Side-chain replacements in a minibinder against ribosomal protein uS8

An aspartate on a loop, just beyond two consecutive arginines, marks the site on small ribosomal subunit protein uS8 from Campylobacter fetus subsp. fetus. The binder is a helical protein of 78 residues. All structures and outcomes here are model predictions, and none is an experimental result.

Target sequence: MINDLISDGLTRIRNASMRRLDTTKLLHSNVVEATLKILANKSYIESYNVVEEGNKKFINVVLKYDERGRSVINELKRVSKPGRRVYQGRDEIKRFKNGYGTIIVSTSKGVLSNDEAHKAGVGGEVLCTVW

Starting binder: SSPLFRLYKRRKLELIAKLPQPPSEEINRILREMREEMARYYQARPRGASKKDIREAERILKKYEKRLEKAKKEIEAQ

The predicted pose of the binder on its target:
């Protein structure tokens, strides 16, 4: 049984990128899908689409590589985990990697990037970071 | 970015959209081979946009499109 679908999804993306695959399959949850939306908007993945298989959903992720064939993701780190949640307030959510990275935060206004959370004046649970 | 890299990326996404979801391991292998061959081509031509460059890039992409179509049909026949 998988009890942290975000951690599982991030691991699948890391493994597929290491294998230089063009696609990978993730188990669906609303939070995983929202996380992928931010990753796509920030150009860390090419795209994703939700696919239904019977009573279950999964997400097909199309991975992204630069012109030199390298993954555009340098690090994809799970931060808040079941049993050890991590929160940051509005004033704590700032630039990550001097603005070159993204913090993905679950807030009262939805799952947002650090830029979006800062602009919206909210903090929340820090789900993961990417750079 | 290179015009040839952008051509490849657009075409790859169009091809993936036509495939059964999720793509099989065989299809992923063909996609990787396409990426590697196209990378060797466009990396040698970072500013290339001549008609000859585009025709050759399209020829390479067509080769992989045919391989993907064959693999798709074989999967559907199973």
């Amino acid at each position: 049984m998988i009890n942290d679908l975000i951690s599982d999804g991030l691991t699948r993306i890391r493994n597929a990128s290491m294998r230089r695959l063009d696609t990978t399959k993730l188990l669906h949850s609303n939070v995983v899908e929202a996380t992928l939306k931010i990753l796509a908007n920030k150009s860390y993945i090419e795209s994703y689409n939700v696919v239904e298989e019977g009573n279950k959903k999964f997400i097909n992720v199309v991975l992204k590589y630069d012109e030199r064939g390298r993954s555009v993701i340098n690090e994809l780190k799970r931060v808040s985990k079941p049993g050890r949640r991590v929160y940051q307030g509005r004033d704590e959510i700032k630039r990550f990697k001097n603005g070159y990275g993204t913090i993905i935060v679950s807030t009262s206004k939805g799952v947002l990037s650090n830029d979006e959370a800062h602009k919206a004046g909210v903090g929340g649970e820090v789900l993961c970071t990417v750079w | 970015s290179s015009p040839l890299f952008r051509l490849y990326k657009r075409r790859k996404l169009e091809l993936i959209a036509k495939l059964p979801q999720p793509p099989s391991e065989e299809i992923n292998r063909i996609l990787r081979e396409m990426r590697e061959e196209m990378a060797r081509y466009y990396q040698a031509r970072p500013r290339g946009a001549s008609k000859k460059d585009i025709r050759e890039a399209e020829r390479i992409l067509k080769k992989y499109e045919k391989r993907l179509e064959k693999a798709k049909k074989e999967i559907e026949a199973q």

The aspartate is target D22. Replacements are always in the binder, and each design is made from and compared with the template, the best sequence so far.

Design 1. N28->Q lengthens a helix 2 amide that hydrogen-bonds to the side chain and backbone of target T23. The sequence containing it is predicted to bind much more loosely. No reliable placement emerges, so the extra length may be hard to accommodate in this template.

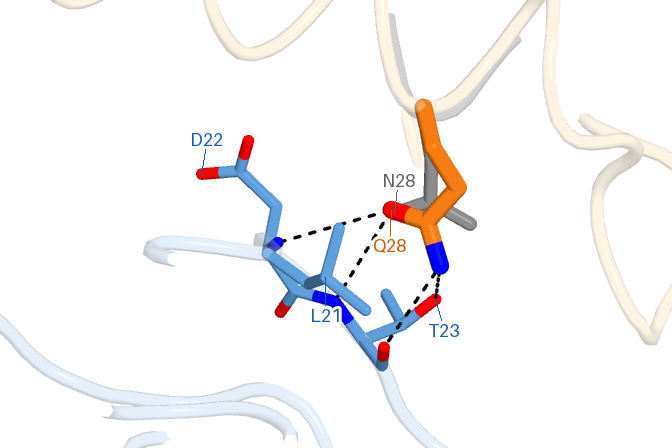
N28->Q near target L21, D22 and T23, with the old side chain gray, the new one orange and target residues blue. These views use one predicted model apiece and draw its polar contacts as dashes; the description keeps to bonds found in a majority of the models.

Design 2. I16->G + N28->Q pairs the same amide extension with removal of a helix 1 side chain resting against target V62. The pair, applied to this binder, yields a far looser predicted complex. Its geometry is uncertain, and because N28->Q alone does likewise, the cost of glycine is unknown.

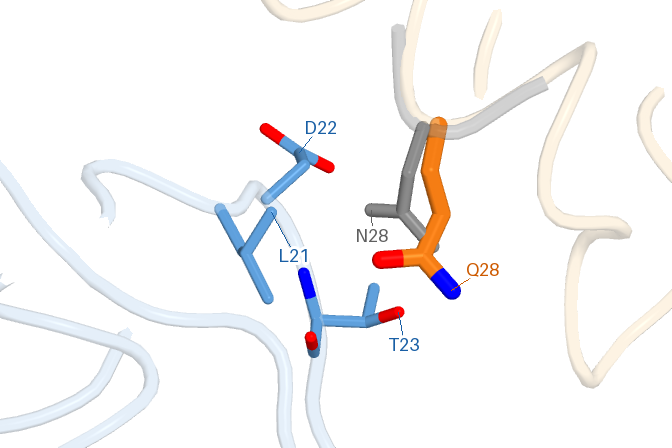
N28->Q beside target L21, D22 and T23.

Design 3. N28->L puts a hydrocarbon of similar size in place of the amide bonded to target T23. Once it is introduced, the predicted interaction weakens sharply. No dependable pose results, plausibly because leucine's side chain cannot form hydrogen bonds.

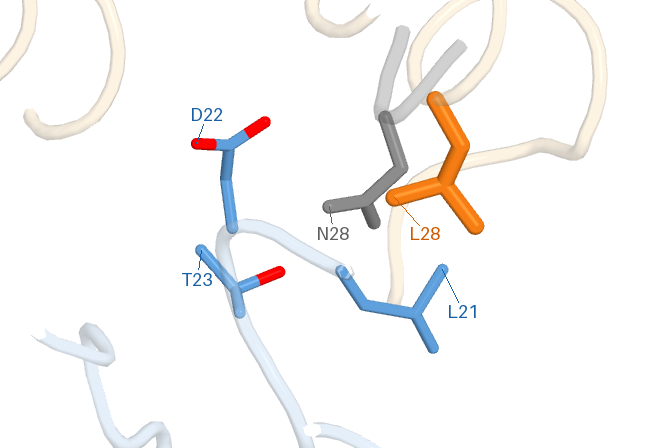
N28->L with target L21, D22 and T23.

Design 4. K12->L + I16->P alters the helix 1 residues that form a salt bridge with target D22 and touch target V62, respectively. Upon these replacements, the complex is predicted to form far less readily. The binder is not placed convincingly; either the lost charge or proline's disruption of the helix could be responsible.

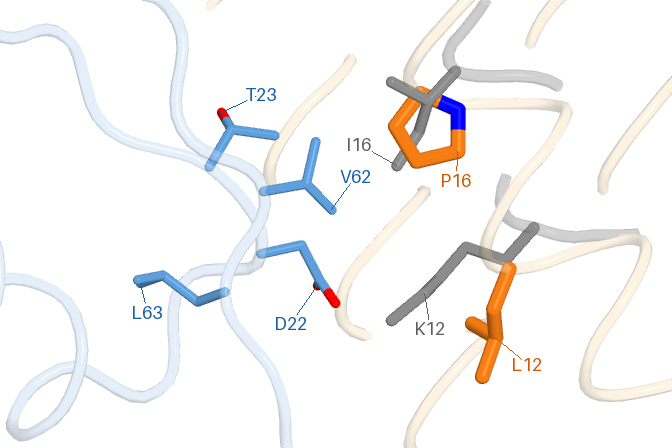
K12->L + I16->P, overlaid on the template's pose, with target D22, T23, V62 and L63.

Design 5. Y8->M + L13->M + P23->L + R35->M spans two helices and their connecting loop. Y8 grazes target D22, L13 grazes target E46 and V62, and P23 lies against target T23. R35 pairs with target D22, touches Y65 and bonds to the R20 backbone. This sequence is expected to bind much more loosely. Its pose is unresolved, and the loss of R35's polar bonds is one possible cause.

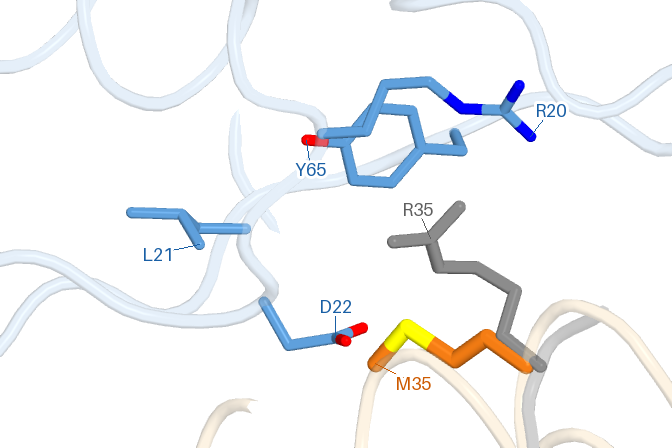
R35->M, overlaid on the template's pose, with target R20, L21, D22 and Y65.

Design 6. F5->K + K9->Y + L31->R + Y42->K changes residues that meet acidic groups on the target: F5 at D66 and E67, K9 at E46, L31 at D22 and Y42 at E67. The set yields a far weaker predicted binder. No trustworthy pose is found, suggesting that added positive charge does not make up for the lost packing and K9 salt bridge.

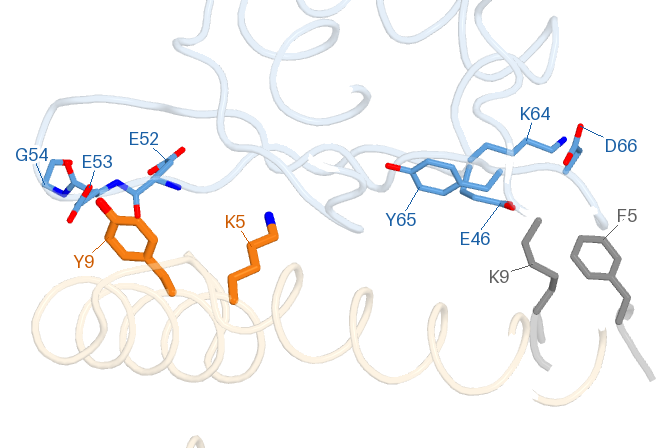
F5->K + K9->Y, overlaid on the template's pose, with target residues including E46, K64, Y65 and D66.

Design 7. A39->V enlarges a helix 2 residue that has no lasting contact with the target. Once it is introduced, the predicted interaction strengthens. Valine reaches target R68, and binder R32 gains a hydrogen bond to the target R19 backbone. The branched side chain probably fills spare room at the edge of the interface. This design becomes the template.

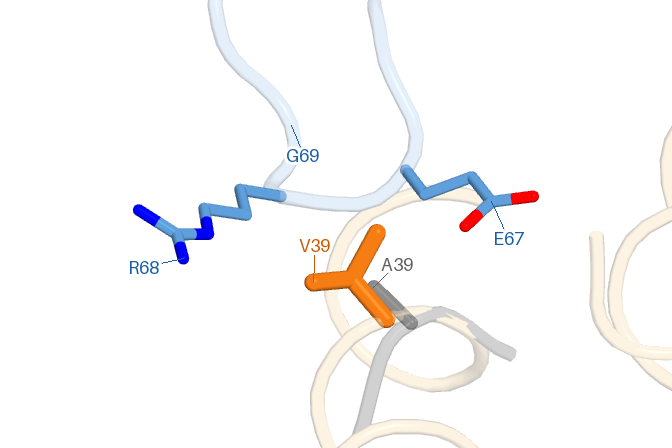
A39->V near target E67, R68 and G69.

Design 8. F5->N + N28->T removes the ring lying on target D66 and E67 and shortens the amide that now engages target L21, D22 and T23. Upon this change, the modelled complex forms much less readily. No clear pose remains; both side chains may be too small to sustain their contacts.

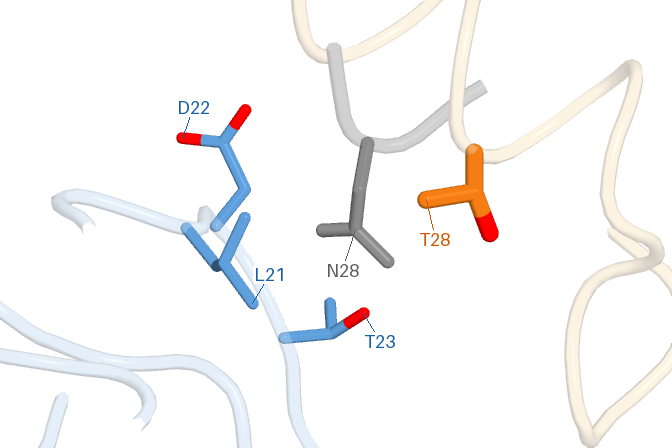
N28->T beside target L21, D22 and T23.

Design 9. Q21->Y + R35->E + V39->K + Y42->K replaces the loop glutamine at target V51 and N60, the arginine paired with target D22, and the residues against target R68 and E67. The resulting sequence is predicted to bind far more loosely. Its placement is uncertain, though repulsion is plausible, with glutamate introduced near target D22 and lysine near target R68.

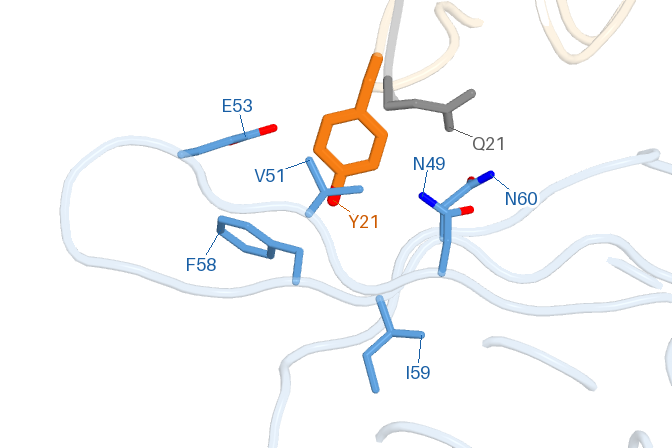
Q21->Y, overlaid on the template's pose, with target N49, V51, E53, F58, I59 and N60.

Design 10. K9->R + Y42->R replaces the lysine paired with target E46 and the tyrosine resting on target E67. The pair, applied to this binder, yields a much tighter predicted complex. R9 keeps the salt bridge, lies along target E46 and bonds to the target Y65 backbone, while R42 adds a salt bridge to target E67. Binder S2, L13 and P22 gain contacts with target E67, V62 and F58, respectively. Arginine's reach and multiple donors seem to suit this acidic patch, although the two contributions cannot be separated. Both enter the template.

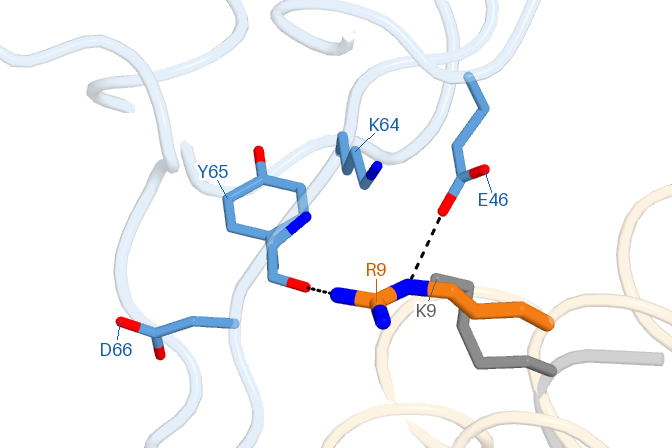
K9->R with target E46, K64, Y65 and D66.

Design 11. K12->R changes the helix 1 partner of target D22 while keeping its charge. Once it is introduced, the predicted interaction weakens greatly. R12 retains the salt bridge and bonds to the target L63 backbone, but binder R9 loses its packing on target E46 and its bond to Y65, and binder S2 loses a bond to target E67. Arginines one helical turn apart may interfere with each other.

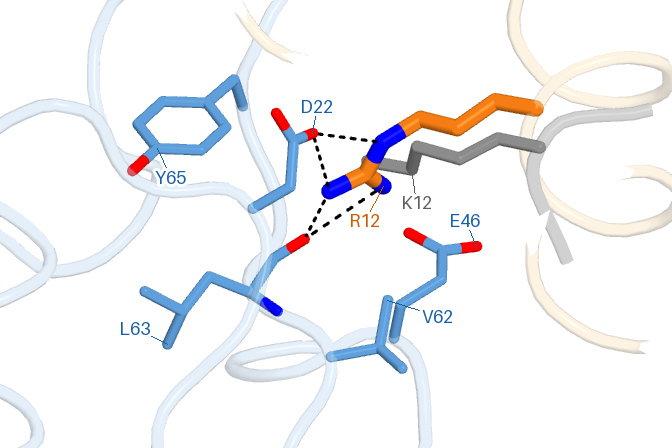
K12->R among target D22, E46, V62, L63 and Y65.

Design 12. L13->H + P22->T + E25->Q + N28->S alters, in order, contacts with target V62, with K25 and F58, with R19, and with D22 and T23. Upon these replacements, the complex is expected to form far less readily. No credible pose emerges. Lost nonpolar surface, the removed E25 salt bridge and serine's short reach could all contribute.

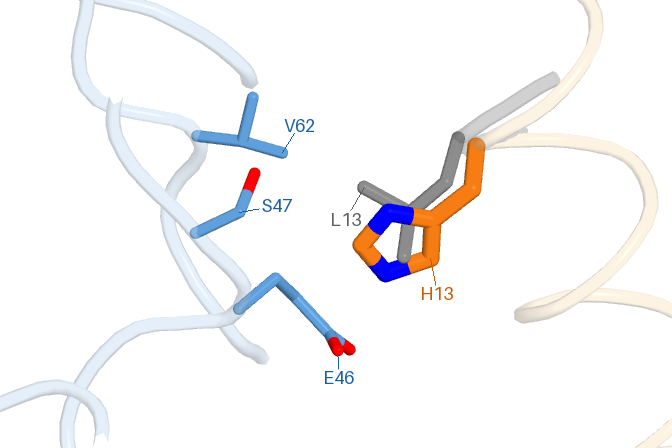
L13->H, overlaid on the template's pose, with target E46, S47 and V62.

Design 13. K12->R + K18->M changes the partner of target D22 and a helix 1 lysine that makes no stable target contact. The sequence containing them is predicted to bind much more loosely. M18 stays clear of the target, while R12 again reaches the target L63 backbone and binder R9 again loses target Y65. The resemblance to design 11 points to R12.

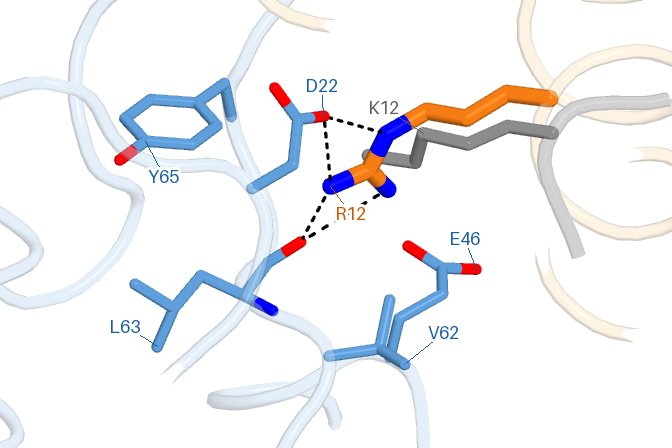
K12->R with target D22, E46, V62, L63 and Y65.

Design 14. N28->Q lengthens the amide bonded to target D22 and T23, this time alongside binder R9, V39 and R42. It yields a far looser predicted binder. Q28 preserves those bonds and touches target L21, but binder S2, R9 and Q21 lose contacts with target E67, Y65 and V51, respectively. The longer side chain may shift the binder at the expense of distant contacts.

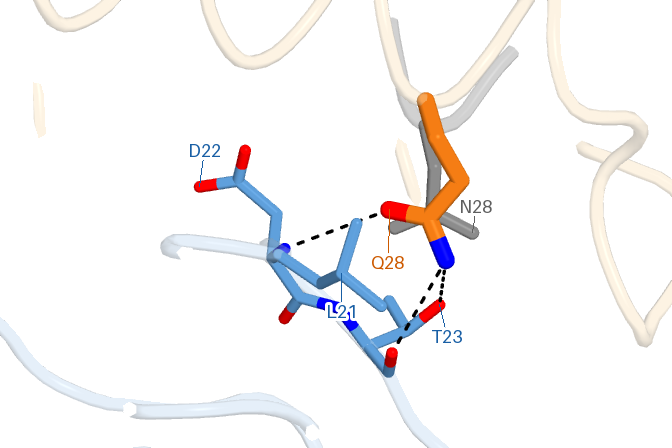
N28->Q near target L21, D22 and T23.

Design 15. N28->Q + K62->R combines that extension at target D22 and T23 with a change in helix 3, at a residue without regular target contact. Once both are introduced, the modelled interaction weakens markedly. R62 remains out of contact, and the S2 and R9 bonds are lost as in design 14, so Q28 is the likelier cause.

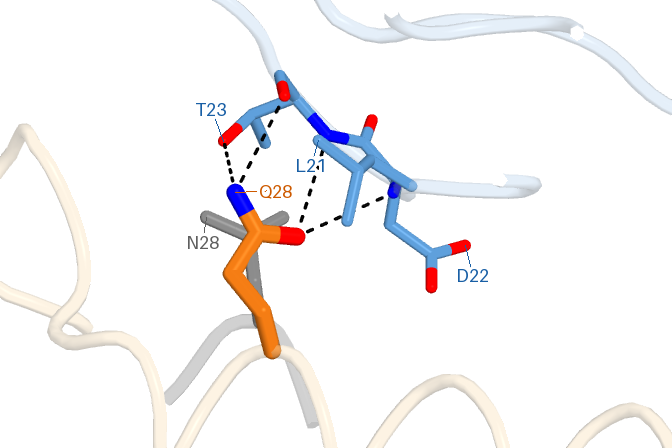
N28->Q alongside target L21, D22 and T23.

Design 16. P23->L replaces the loop proline lying against target T23. Upon this replacement, the complex is predicted to form less readily. Leucine still touches target T23, but binder N28 loses its bond to that residue's backbone and binder Q21 leaves target V51. Proline's rigidity may help position the loop.

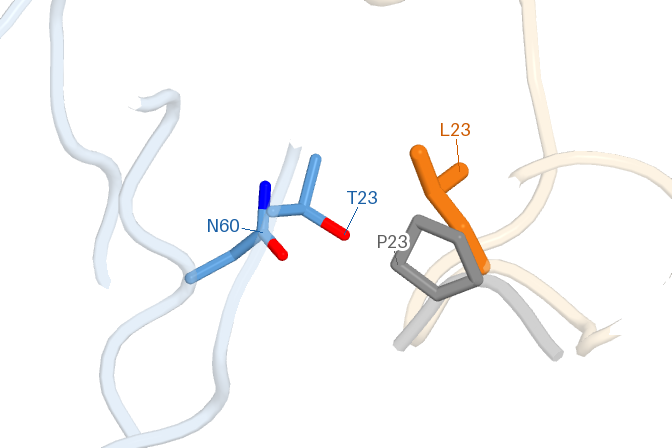
P23->L with target T23 and N60.

Design 17. F5->W + R9->K + K12->R + R32->T alters the ring on target D66 and E67, the partners of target E46 and D22, and a helix 2 arginine contacting target R19, R20 and D22. This sequence is expected to bind more loosely. W5 keeps the ring's contacts, K9 retains only the salt bridge, and R12 pairs with both target D22 and E46. T32 no longer reaches target R19 or R20. The setback is smaller than with K12->R alone, perhaps because R12 fits better without R9.

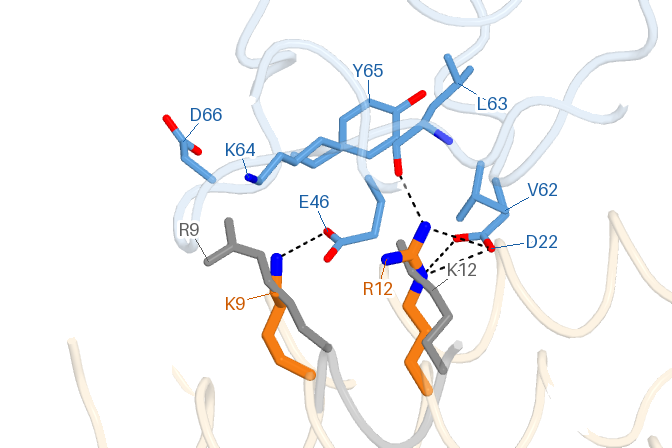
R9->K + K12->R with target D22, E46, V62, L63, K64, Y65 and D66.

Design 18. R9->Q + K12->R + P22->F + N28->Q changes the residues at target E46 and Y65, at D22, at K25 and F58, and at D22 and T23, respectively. The set, applied to this binder, yields a tighter predicted complex. F22 spreads across target K25, V51, E53, F58, I59 and N60. Q9 hydrogen-bonds to target E46, R12 holds target D22 and the L63 backbone, and Q28 keeps the amide's bonds while touching target L21. The ring's broad contact may offset the earlier costs of R12 and Q28, and Q9 may relieve crowding, but no variant isolates either effect. All four are retained.

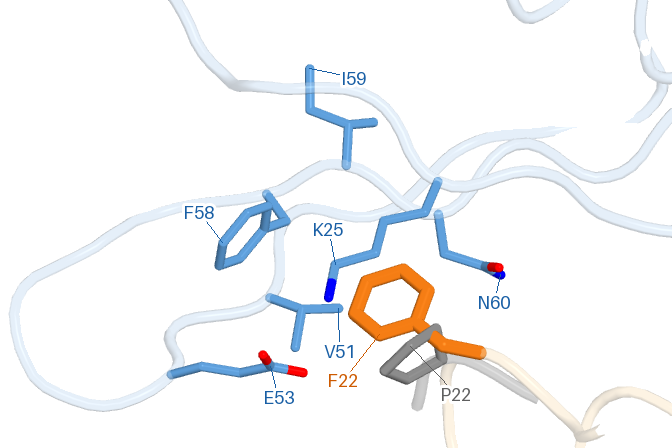
P22->F against target K25, V51, E53, F58, I59 and N60.

Design 18 is the best overall and is predicted to bind far more tightly than the start, with a confidently modelled interface. It carries K9->Q + K12->R + P22->F + N28->Q + A39->V + Y42->R.

Final binder: SSPLFRLYQRRRLELIAKLPQFPSEEIQRILREMREEMVRYRQARPRGASKKDIREAERILKKYEKRLEKAKKEIEAQ

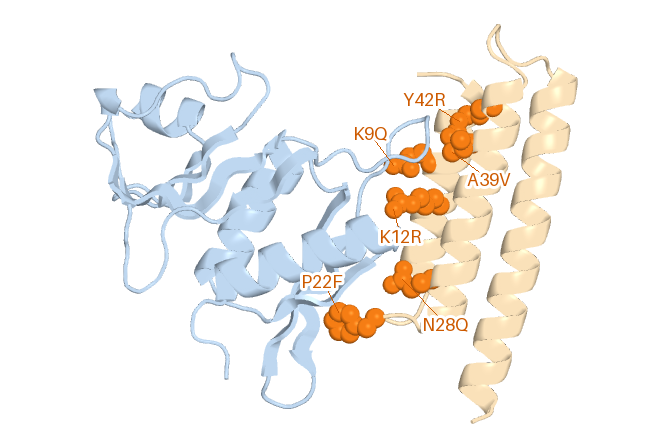
The final complex, with the target pale blue, the binder pale orange and side chains that differ from the start as orange spheres.

The predictions favor a binder that flanks target D22 with positive side chains at binder positions 12 and 35 and offers target T23 an amide at position 28. Binder E25 and R32 engage target R19 and R20. Target E46 suits a hydrogen-bond donor at position 9, which need not be charged, and target E67 suits arginine at 42 with an aromatic ring at 5. Nonpolar contact is favored from valine at 39 against target R68, isoleucine at 16 against target V62 and, in the final combination, phenylalanine at 22 across the target's strands.

The predictions disfavor leucine at binder position 23 or 28, arginines at both 9 and 12, and combinations that remove the positive charges around target D22. Even conservative replacements depend on context: K12->R and N28->Q are each strongly unfavorable alone, yet both belong to the best design.